Antibody Fv variants against a DUF2147 domain protein

The binder covered a patch of strands and adjoining loops on a DUF2147 domain-containing protein from Hyphomicrobiales, where a hydrophobic stretch lay beside charged and polar side chains. All structures and outcomes here came from computation, and none was measured in an experiment.

Target sequence: MVWKILSSLIFAGALVTPAFSQTQLMPLAQQAVGVWADENGDSNIKIAPCGQALCGSVVWLKAPTDDAGRPKTDVKNPDKTLRNRPVLGLKIIAGLKFDADNASLKGKVYNADDGKVYDLYLRPAGRTMEVEGCLLQILCDTQTWTRVR

Starting Fv: VH: EVQLQESGPSLVKPSQTLSLTCSVTGDSDTDDSWSWIRKFPGNKLEYMGYIASNGETGYHPSLKSRISITRDTSKNQYYLQLNSVTTEDTATYYCARDNLAYWGQGTSVTVSS VL: DIVLTQSPATLSVTPGDSVSLSCRASQSIGSQLHWYQQKSHESPRLLIKYVYVLVSGIPSRFSGSGSGTDFTLSINSVETEDFGMYFCQQRYNLLPTFGGGTKLEIK

Computed backbone of the complex, before any changes:
């Protein structure tokens, strides 16, 4: 997991966020379902229904193993008993539901790179998706994910 | 329903410390973050910094050496201290909550001898 | 820092005119662009968030458009209560910045 909030110069790309229209009244949930590559191409995240919400799991890593050839594990987790779980397959996004006030799906994301949970806002737009992560409501950063399928 | 009011001196001498208070009335959520913003003559707005719900602070790089944002949650008050002021610190000062969604009325501060 | 450039600096109109106010960002900020109104002797008032989302209680004659680097606030049929300053603001990264403002004034 290489999604970094506070340390990146955001190269958001030149992608245009589409205007909302009658044809874009489809639920944001339907638009968000699928497999997405993160901004740097280091991971793919599958977003799918889970109960009354959407969830997201790591389904691909560019570098899936550590220097010893073993699967990368959740080594930064504040719960020491969870640190040996693999990052590949990890459910990192939970509770995604429509949030009209932010024109988004809103939920939580776990960032294995720092062991922290962020507020997550997703704004899908066809083949791209704006991904905003916030810590403490004020420490926010934005990425653009690209649809894989 | 939440009201924000800035208060403090309207005139401060150069080299002194500017101290402002943001008083919050009405029911407020302690999970909110609070910010200070100033508006210079000529309408230029500058974000000064924040205090988050856990007490963590962050400051504009140009102010980092002389700014302090603190709070007293028992009084529902948020404070700005700006040390070693100059005439360039003359501005209207605002507090704001909820990621800049709600602003106070502002308080005008002149730094002059 | 992300610089926001607003134009024009002043826009003189007659009530009933429709107007557009421009905000240009120095880099792409996606949809992280918000609009404020500040009337004389009042606090800033959030009008629109995330480019398009009209805040509850704001009249429908206000609308927003744009993405990436170029953004527009539109007022359809300006009313006398609309005169004042308009600021764009971004929070794409950790340091929010504001545009220099557009003064909307009566001709």
């Amino acid at each position: 997991m290489v999604w970094k909030i506070l340390s990146s110069l955001i190269f958001a790309g030149a992608l245009v966020t589409p205007a909302f229209s009658q044809t874009q009244l489809m639920p944001l949930a339907q638009q968000a379902v699928g497999v997405w590559a993160d901004e740097n191409g280091d991971s793919n995240i599958k977003i799918a229904p889970c109960g009354q919400a959407l969830c997201g799991s790591v389904v691909w890593l560019k570098a899936p193993t550590d220097d010893a050839g073993r699967p990368k594990t959740d080594v930064k987790n504040p719960d020491k008993t969870l640190r040996n779980r693999p990052v590949l397959g990890l459910k990192i996004i939970a509770g995604l539901k429509f949030d009209a006030d932010n024109a988004s799906l809103k939920g939580k994301v776990y960032n294995a790179d720092d062991g922290k949970v962020y507020d997550l806002y997703l704004r899908p737009a066809g083949r791209t998706m704006e991904v905003e992560g916030c810590l403490l409501q004020i420490l926010c950063d934005t990425q653009t994910w690209t649809r894989v399928r | 329903e939440v009201q924000l009011q800035e208060s403090g001196p309207s005139l401060v001498k150069p080299s002194q410390t500017l101290s402002l208070t943001c008083s919050v009335t009405g029911d407020s959520d302690t999970d909110d973050s609070w910010s200070w913003i100033r508006k210079f003559p000529g309408n230029k707005l500058e974000y000064m910094g924040y205090i988050a719900s856990n007490g963590e602070t962050g400051y504009h790089p140009s102010l980092k050496s002389r700014i302090s944002i603190t709070r007293d949650t028992s009084k529902n008050q948020y404070y700005l201290q700006l040390n070693s002021v100059t005439t360039e610190d003359t501005a209207t000062y605002y507090c704001a909550r909820d990621n800049l969604a709600y602003w106070g009325q502002g308080t005008s501060v002149t730094v002059s001898s | 820092d992300i610089v926001l450039t607003q134009s024009p600096a002043t826009l003189s109109v007659t009530p009933g005119d429709s107007v557009s106010l421009s905000c240009r960002a120095s880099q792409s900020i996606g949809s992280q662009l918000h609009w404020y109104q500040q009337k004389s002797h009042e606090s800033p008032r959030l009008l629109i968030k995330y480019v398009y989302v009209l805040v509850s209680g704001i009249p429908s004659r206000f609308s927003g458009s744009g993405s990436g680097t170029d953004f527009t606030l539109s007022i359809n049929s300006v009313e006398t209560e609309d005169f004042g300053m308009y600021f764009c603001q971004q929070r794409y990264n950790l340091l929010p910045t504001f545009g220099g403002g557009t003064k909307l004034e009566i001709k």

Numbering is sequential along each chain. At the start, the heavy chain rested on target Leu136, Ile138 and Leu139. The light chain met target Asp101, Asn102, Arg123, Glu130, Glu132, Leu139 and Thr142, along with the N-terminal segment. Each variant was built on the baseline, the best design up to that point.

1. Benchmarked against the baseline, the heavy-chain Ser33Phe variant ranked far lower for predicted binding. The small CDR-H1 serine had sat against target Ile138, and with phenylalanine the complex could not be placed reliably. The ring probably needed more room than this spot offered.

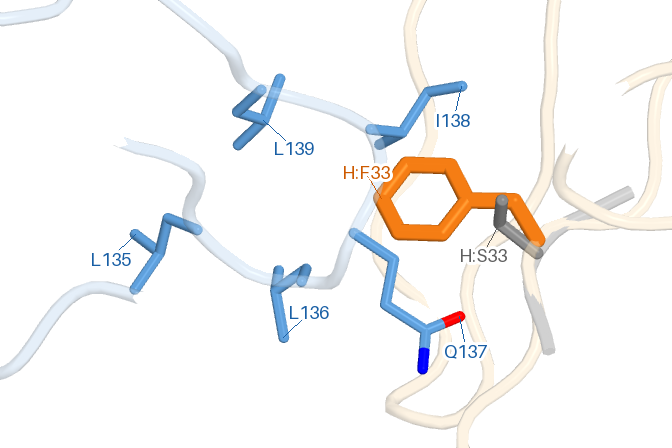
Heavy-chain Ser33Phe laid onto the earlier pose near target Leu136 to Leu139, with the old side chain gray, the new one orange and target residues blue. These views use one predicted model apiece and draw its polar contacts as dashes; the text goes by what most predictions agree on, which may be fewer bonds.

2. Light-chain Tyr92Lys seemed to help predicted binding, and this variant became the baseline. The CDR-L3 tyrosine had lain against target Ile10 and Thr142, whereas lysine only grazed Cys140, Asp141 and Thr142. Light-chain Arg91 gained a salt bridge to target Glu132 as light-chain Gln32 lost its hydrogen bond there. A positive charge may have suited this acidic area.

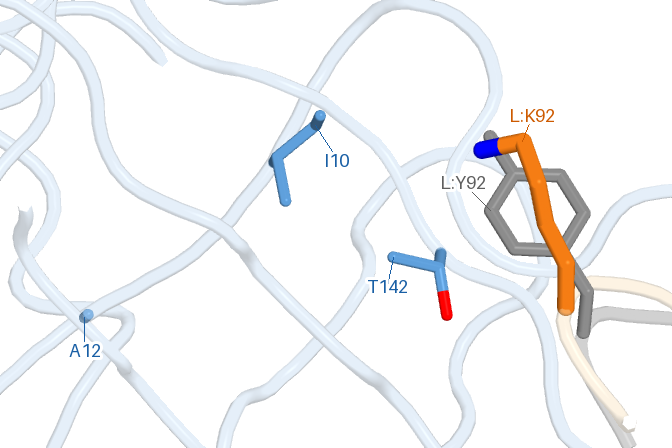
Light-chain Tyr92Lys with target Ile10, Ala12 and Thr142.

3. As far as modelled binding went, heavy-chain Asp32Tyr and Asn99Pro with light-chain Lys92Tyr were highly detrimental. No dependable pose emerged. The variant undid the previous gain, put a ring where the heavy chain had skimmed target Gln137, and placed a rigid proline in CDR-H3 beside target Ile138. Any of these could have contributed.

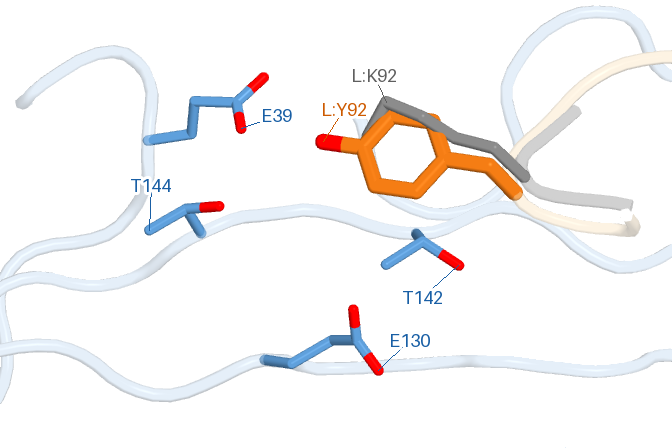
Light-chain Lys92Tyr laid onto the earlier pose, with target Glu39, Glu130, Thr142 and Thr144.

4. Introducing light-chain Gly30Tyr kept predicted affinity about the same, and the change was set aside. The CDR-L1 glycine had hardly reached target Glu130. Tyrosine lay against Glu130, Thr142 and Thr144 and hydrogen-bonded to Glu39 and Thr144. The added contacts did not explain the flat result.

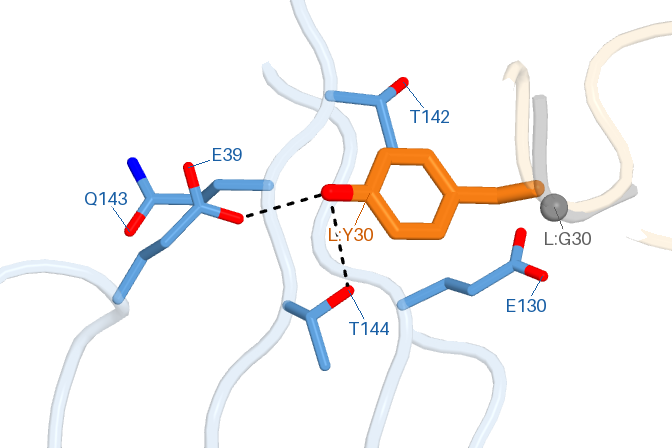
Light-chain Gly30Tyr with target Glu39, Glu130 and Thr142 to Thr144.

5. In this model, heavy-chain Thr57Val and Asn99Ser with light-chain Tyr50Ile appeared to leave the Fv much worse at binding. In CDR-L2, tyrosine had rested on target Asn102, Arg123 and Glu132 and hydrogen-bonded to Glu132, while isoleucine retained only Arg123. Heavy-chain Ser99 traded contact with target Ile138 for a hydrogen bond to the Gln137 backbone, and heavy-chain position 57 stayed out of contact. Losing the tyrosine was a plausible cause, though it was not isolated.

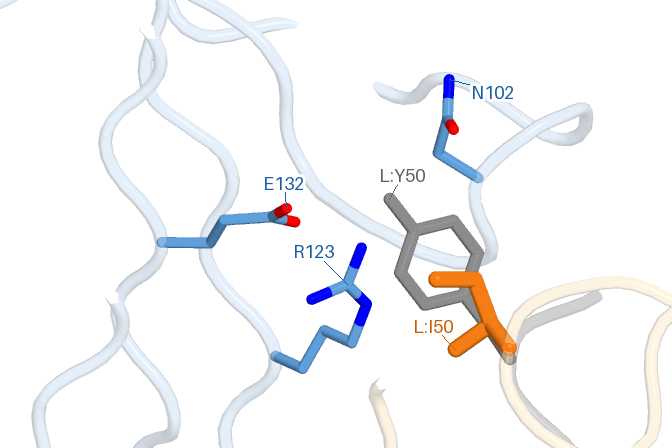
Light-chain Tyr50Ile with target Asn102, Arg123 and Glu132.

6. Once heavy-chain Tyr50Lys and Ser53Gly and light-chain Leu94Val were introduced, the predicted interaction weakened sharply. The complex had no reliable arrangement. Heavy-chain Tyr50, in CDR-H2, had covered target Ile138 and Leu139, where a charge would presumably fit poorly. The other changes shortened side chains near target Leu136 and Leu139, so the cause remained uncertain.

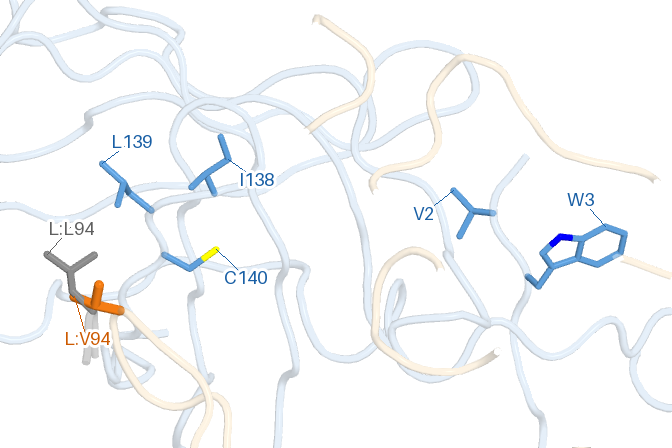
Light-chain Leu94Val with target Val2, Trp3 and Ile138 to Cys140.

7. Set against the baseline, the light-chain Leu94Phe variant ranked about equally for predicted binding and was not kept. The CDR-L3 leucine had touched target Val2, Trp3 and Leu139. Phenylalanine held on to Leu139 and added a main-chain hydrogen bond with Cys140, but left the N-terminal residues. These gains and losses may have cancelled.

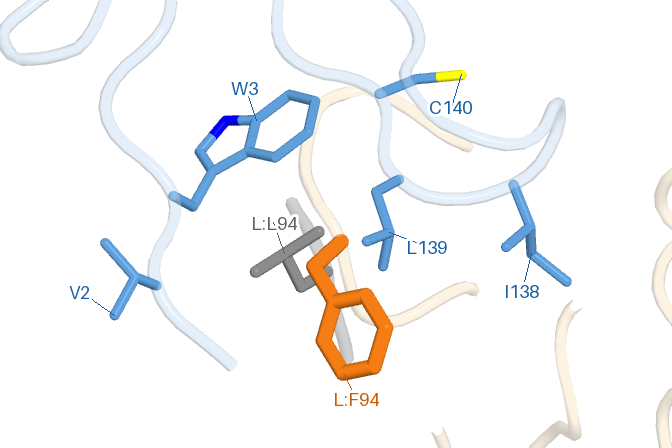
Light-chain Leu94Phe with target Val2, Trp3 and Ile138 to Cys140.

8. Heavy-chain Ser53Tyr with light-chain Gly30Tyr and Leu94Phe seemed to help modelled binding, and all three entered the baseline. In CDR-H2, tyrosine settled on target Leu136, which serine had only brushed, while heavy-chain Glu56 replaced heavy-chain Asn54 against that leucine. The light-chain rings made much the same contacts as in variants 4 and 7. Since each had been neutral alone, the gain may have come from better coverage of Leu136 or from the combination.

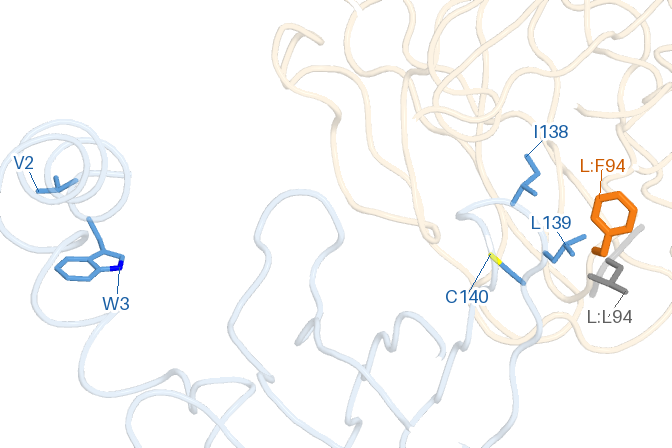
Light-chain Leu94Phe in this variant, with target Val2, Trp3 and Ile138 to Cys140.

9. For predicted binding, heavy-chain Asp32Ala and Ala52Ser with light-chain Tyr50Lys were strongly detrimental. Lysine formed a salt bridge with target Glu132, touched Asn102 and made a backbone hydrogen bond to Arg123, but lost the ring's packing against Arg123 and Glu132. Heavy-chain position 32 remained out of contact, and heavy-chain Ser52 still met target Leu136. Heavy-chain Asn99 also left target Ile138. The new charge pair was apparently too little to offset the losses.

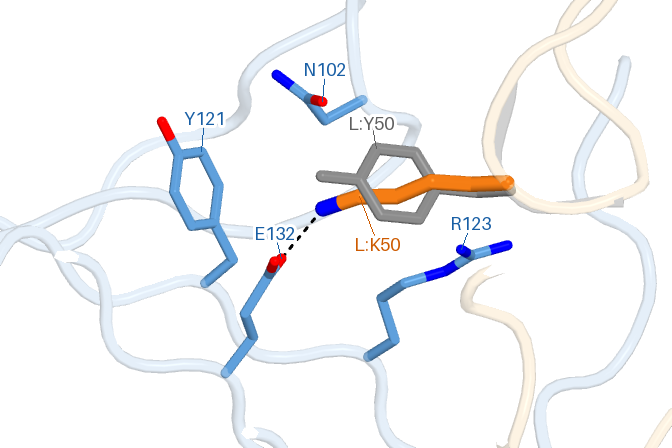
Light-chain Tyr50Lys with target Asn102, Tyr121, Arg123 and Glu132, the old binder laid onto the new pose.

10. Introducing heavy-chain Ser35Tyr and Tyr53Pro with light-chain Val53Thr greatly lowered predicted affinity. No trustworthy pose remained. Proline removed the ring on target Leu136, and tyrosine may have crowded the spot where heavy-chain Ser35 had skimmed target Ile138. Light-chain Val53 had only lightly touched target Ala100, Asp101 and Ala103. The effects could not be separated.

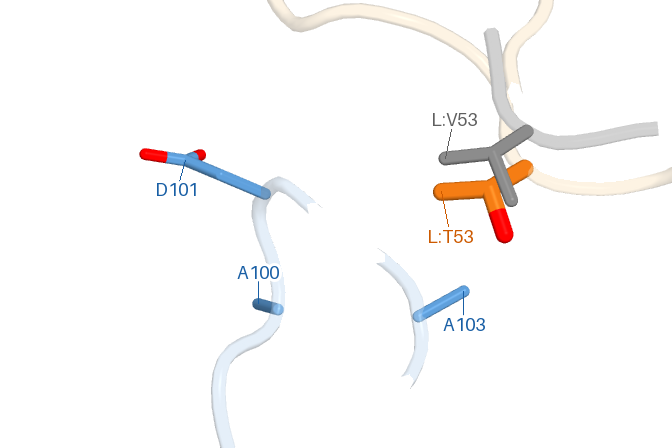
Light-chain Val53Thr with target Ala100, Asp101 and Ala103.

11. In the model, heavy-chain Ser35Gly with light-chain Lys49Arg and Phe94Leu appeared to leave the Fv far poorer at binding. The framework lysine had hydrogen-bonded to the backbone of target Asp101, and arginine lost that bond despite its like charge. Light-chain Leu94 kept the main-chain bond to target Cys140 but let go of Leu139, and heavy-chain Gly35 lost a faint contact with target Ile138. Leucine and phenylalanine had been comparable in variant 7, which cast some suspicion on the other changes.

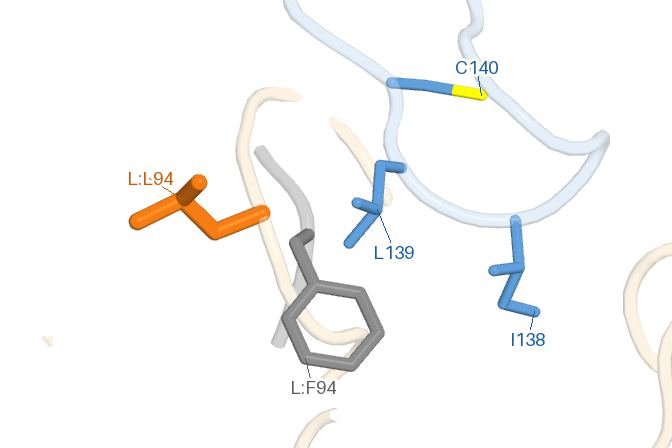
Light-chain Phe94Leu with target Ile138, Leu139 and Cys140.

12. Once light-chain Tyr30Ala, Tyr52Leu and Asn93Arg were introduced, the computed interaction persisted about unaltered, and the baseline stayed. Alanine still touched target Glu130 but gave up Glu39, Thr142 and Thr144. Light-chain position 52 lost a marginal contact with target Ala103, and light-chain Arg93, like asparagine, only grazed target Cys140 and Asp141. As in variant 4, light-chain Tyr30 seemed to add little for all its contacts.

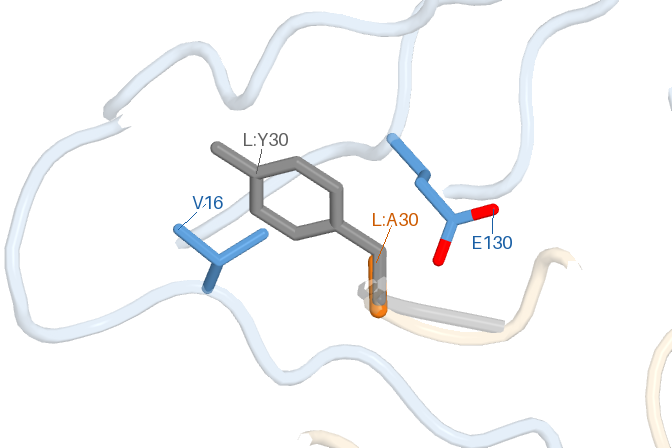
Light-chain Tyr30Ala with target Val16 and Glu130, the old binder laid onto the new pose.

13. Compared with the baseline, the variant carrying heavy-chain Asp31Glu and Ser35Gly and light-chain Tyr50Phe ranked lower for predicted binding. Phenylalanine still lay on target Asn102 and Arg123 but lacked the tyrosine's hydrogen bonds to Arg123 and Glu132, suggesting a role for the hydroxyl. Heavy-chain Glu31 remained at the fringe of target Gln137. Heavy-chain Gly35 again lost target Ile138, and heavy-chain Ser33 lost a hydrogen bond to the target Leu136 backbone, so the decline may have had several sources.

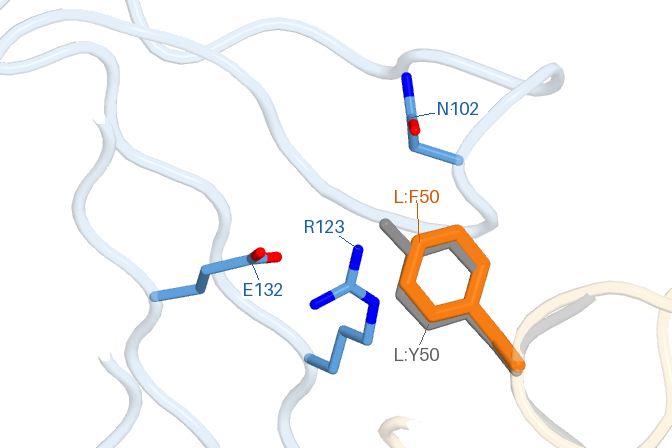
Light-chain Tyr50Phe with target Asn102, Arg123 and Glu132, the old binder laid onto the new pose.

14. Heavy-chain Tyr50Met and Asn54Leu with light-chain Lys92Gly seemed to hurt predicted binding severely. The model found no convincing pose. Methionine was hydrophobic but lacked the flat ring that had covered target Ile138 and Leu139. Glycine removed the salt bridge that light-chain Lys92 had by then formed with target Asp141. Either loss could have mattered, whereas heavy-chain Asn54 had scarcely reached target Leu136.

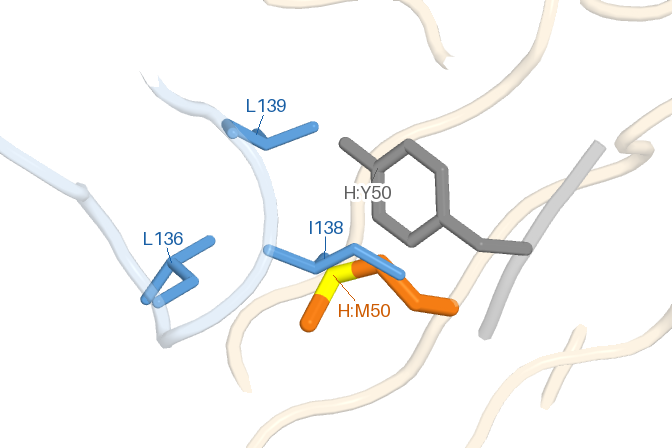
Heavy-chain Tyr50Met with target Leu136, Ile138 and Leu139.

15. In terms of modelled binding, heavy-chain Asn99Gln with light-chain Leu95Gln and Pro96Ile was beneficial, and this variant became the baseline. The longer CDR-H3 glutamine left target Ile138 to lie against Gln137 and hydrogen-bond to its backbone. In CDR-L3, where neither old residue had made steady contact, Ile96 took up target Ile138 and Gln95 brushed target Cys140. Heavy-chain Tyr50 also reached target Leu136, although light-chain Gln32 and Lys92 lost their hydrogen bonds to target Thr142. Fuller coverage of the hydrophobic stretch may explain the gain, but no change was tested alone.

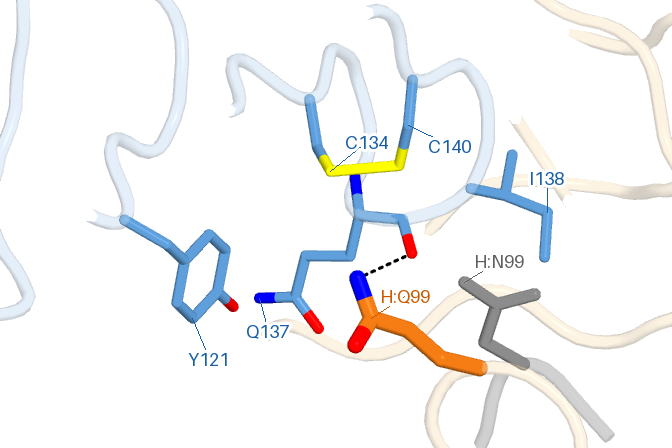
Heavy-chain Asn99Gln with target Tyr121, Cys134, Gln137, Ile138 and Cys140.

16. Introducing heavy-chain Tyr50Asp with light-chain Tyr30Trp and Tyr50Phe lowered predicted affinity steeply. The complex could not be modelled with confidence. Aspartate put a charge where a ring had covered target Leu136, Ile138 and Leu139, probably a poor match. The light-chain changes also removed hydroxyls from residues that had bonded to target Glu39, Arg123 and Glu132, and may have shared the cost.

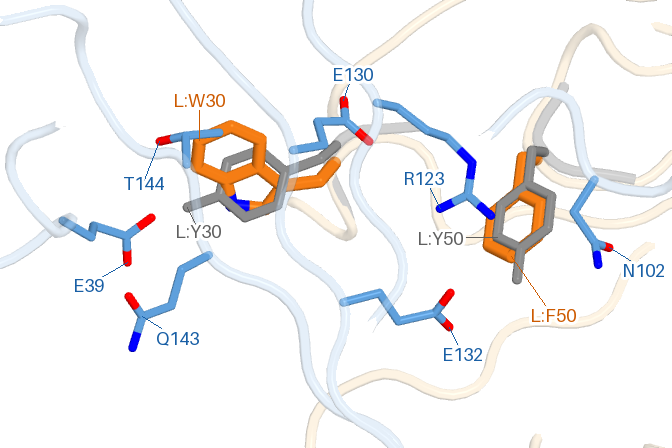
Light-chain Tyr30Trp and Tyr50Phe laid onto the earlier pose, with target Glu39, Asn102, Arg123, Glu130, Glu132 and Thr144.

17. In this model, light-chain Tyr52Ser appeared to leave the Fv no better or worse at binding, and it was not adopted. Neither side chain made steady contact from this CDR-L2 position, which probably explained the tolerance. Neighbouring light-chain Val53 picked up target Asn102 without evident benefit.

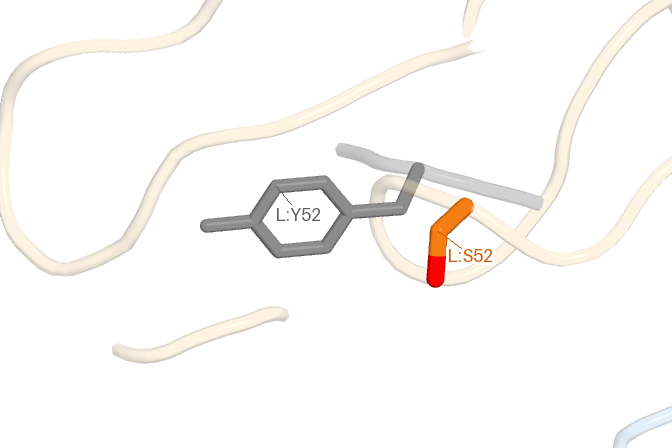
Light-chain Tyr52Ser, with no target residue near enough to be drawn.

The best design was variant 15, which had a confidently modelled interface and ranked far above the start for predicted binding. It carried heavy-chain Ser53Tyr and Asn99Gln and light-chain Gly30Tyr, Tyr92Lys, Leu94Phe, Leu95Gln and Pro96Ile.

Final Fv: VH: EVQLQESGPSLVKPSQTLSLTCSVTGDSDTDDSWSWIRKFPGNKLEYMGYIAYNGETGYHPSLKSRISITRDTSKNQYYLQLNSVTTEDTATYYCARDQLAYWGQGTSVTVSS VL: DIVLTQSPATLSVTPGDSVSLSCRASQSIYSQLHWYQQKSHESPRLLIKYVYVLVSGIPSRFSGSGSGTDFTLSINSVETEDFGMYFCQQRKNFQITFGGGTKLEIK

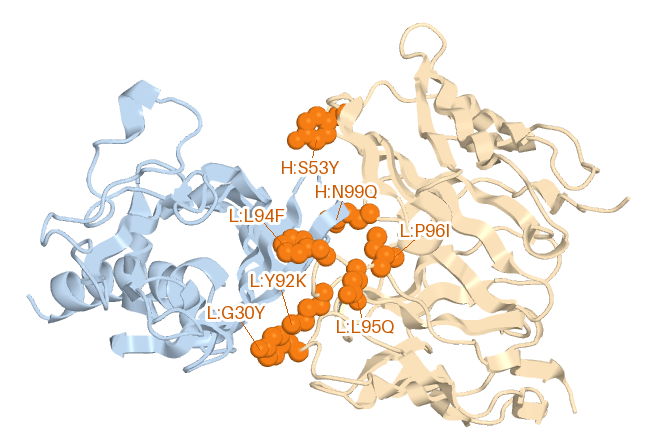
The whole final complex, with the target pale blue, the binder pale orange and side chains that differ from the start as orange spheres.

The predictions favored aromatic and hydrophobic cover for target Leu136, Ile138 and Leu139, supplied by heavy-chain Tyr50 and Tyr53 and light-chain Phe94 and Ile96. Beside that cover, they favored a small residue at heavy-chain position 33, and the best design had heavy-chain Gln99 bonding to the backbone of target Gln137. On the polar side, the favored arrangement paired light-chain Arg91 and Lys92 with target Glu132 and Asp141. It also kept light-chain Tyr50, offering both ring and hydroxyl, at target Arg123 and Glu132, and light-chain Lys49 at target Asp101. Light-chain positions 30, 52 and 93 looked tolerant.

The clearest thing to avoid was a bulky ring at heavy-chain position 33. Every variant that replaced Tyr50 in either chain or heavy-chain Ser35, or that introduced a heavy-chain proline, was also predicted to bind worse, although each of those carried other changes too.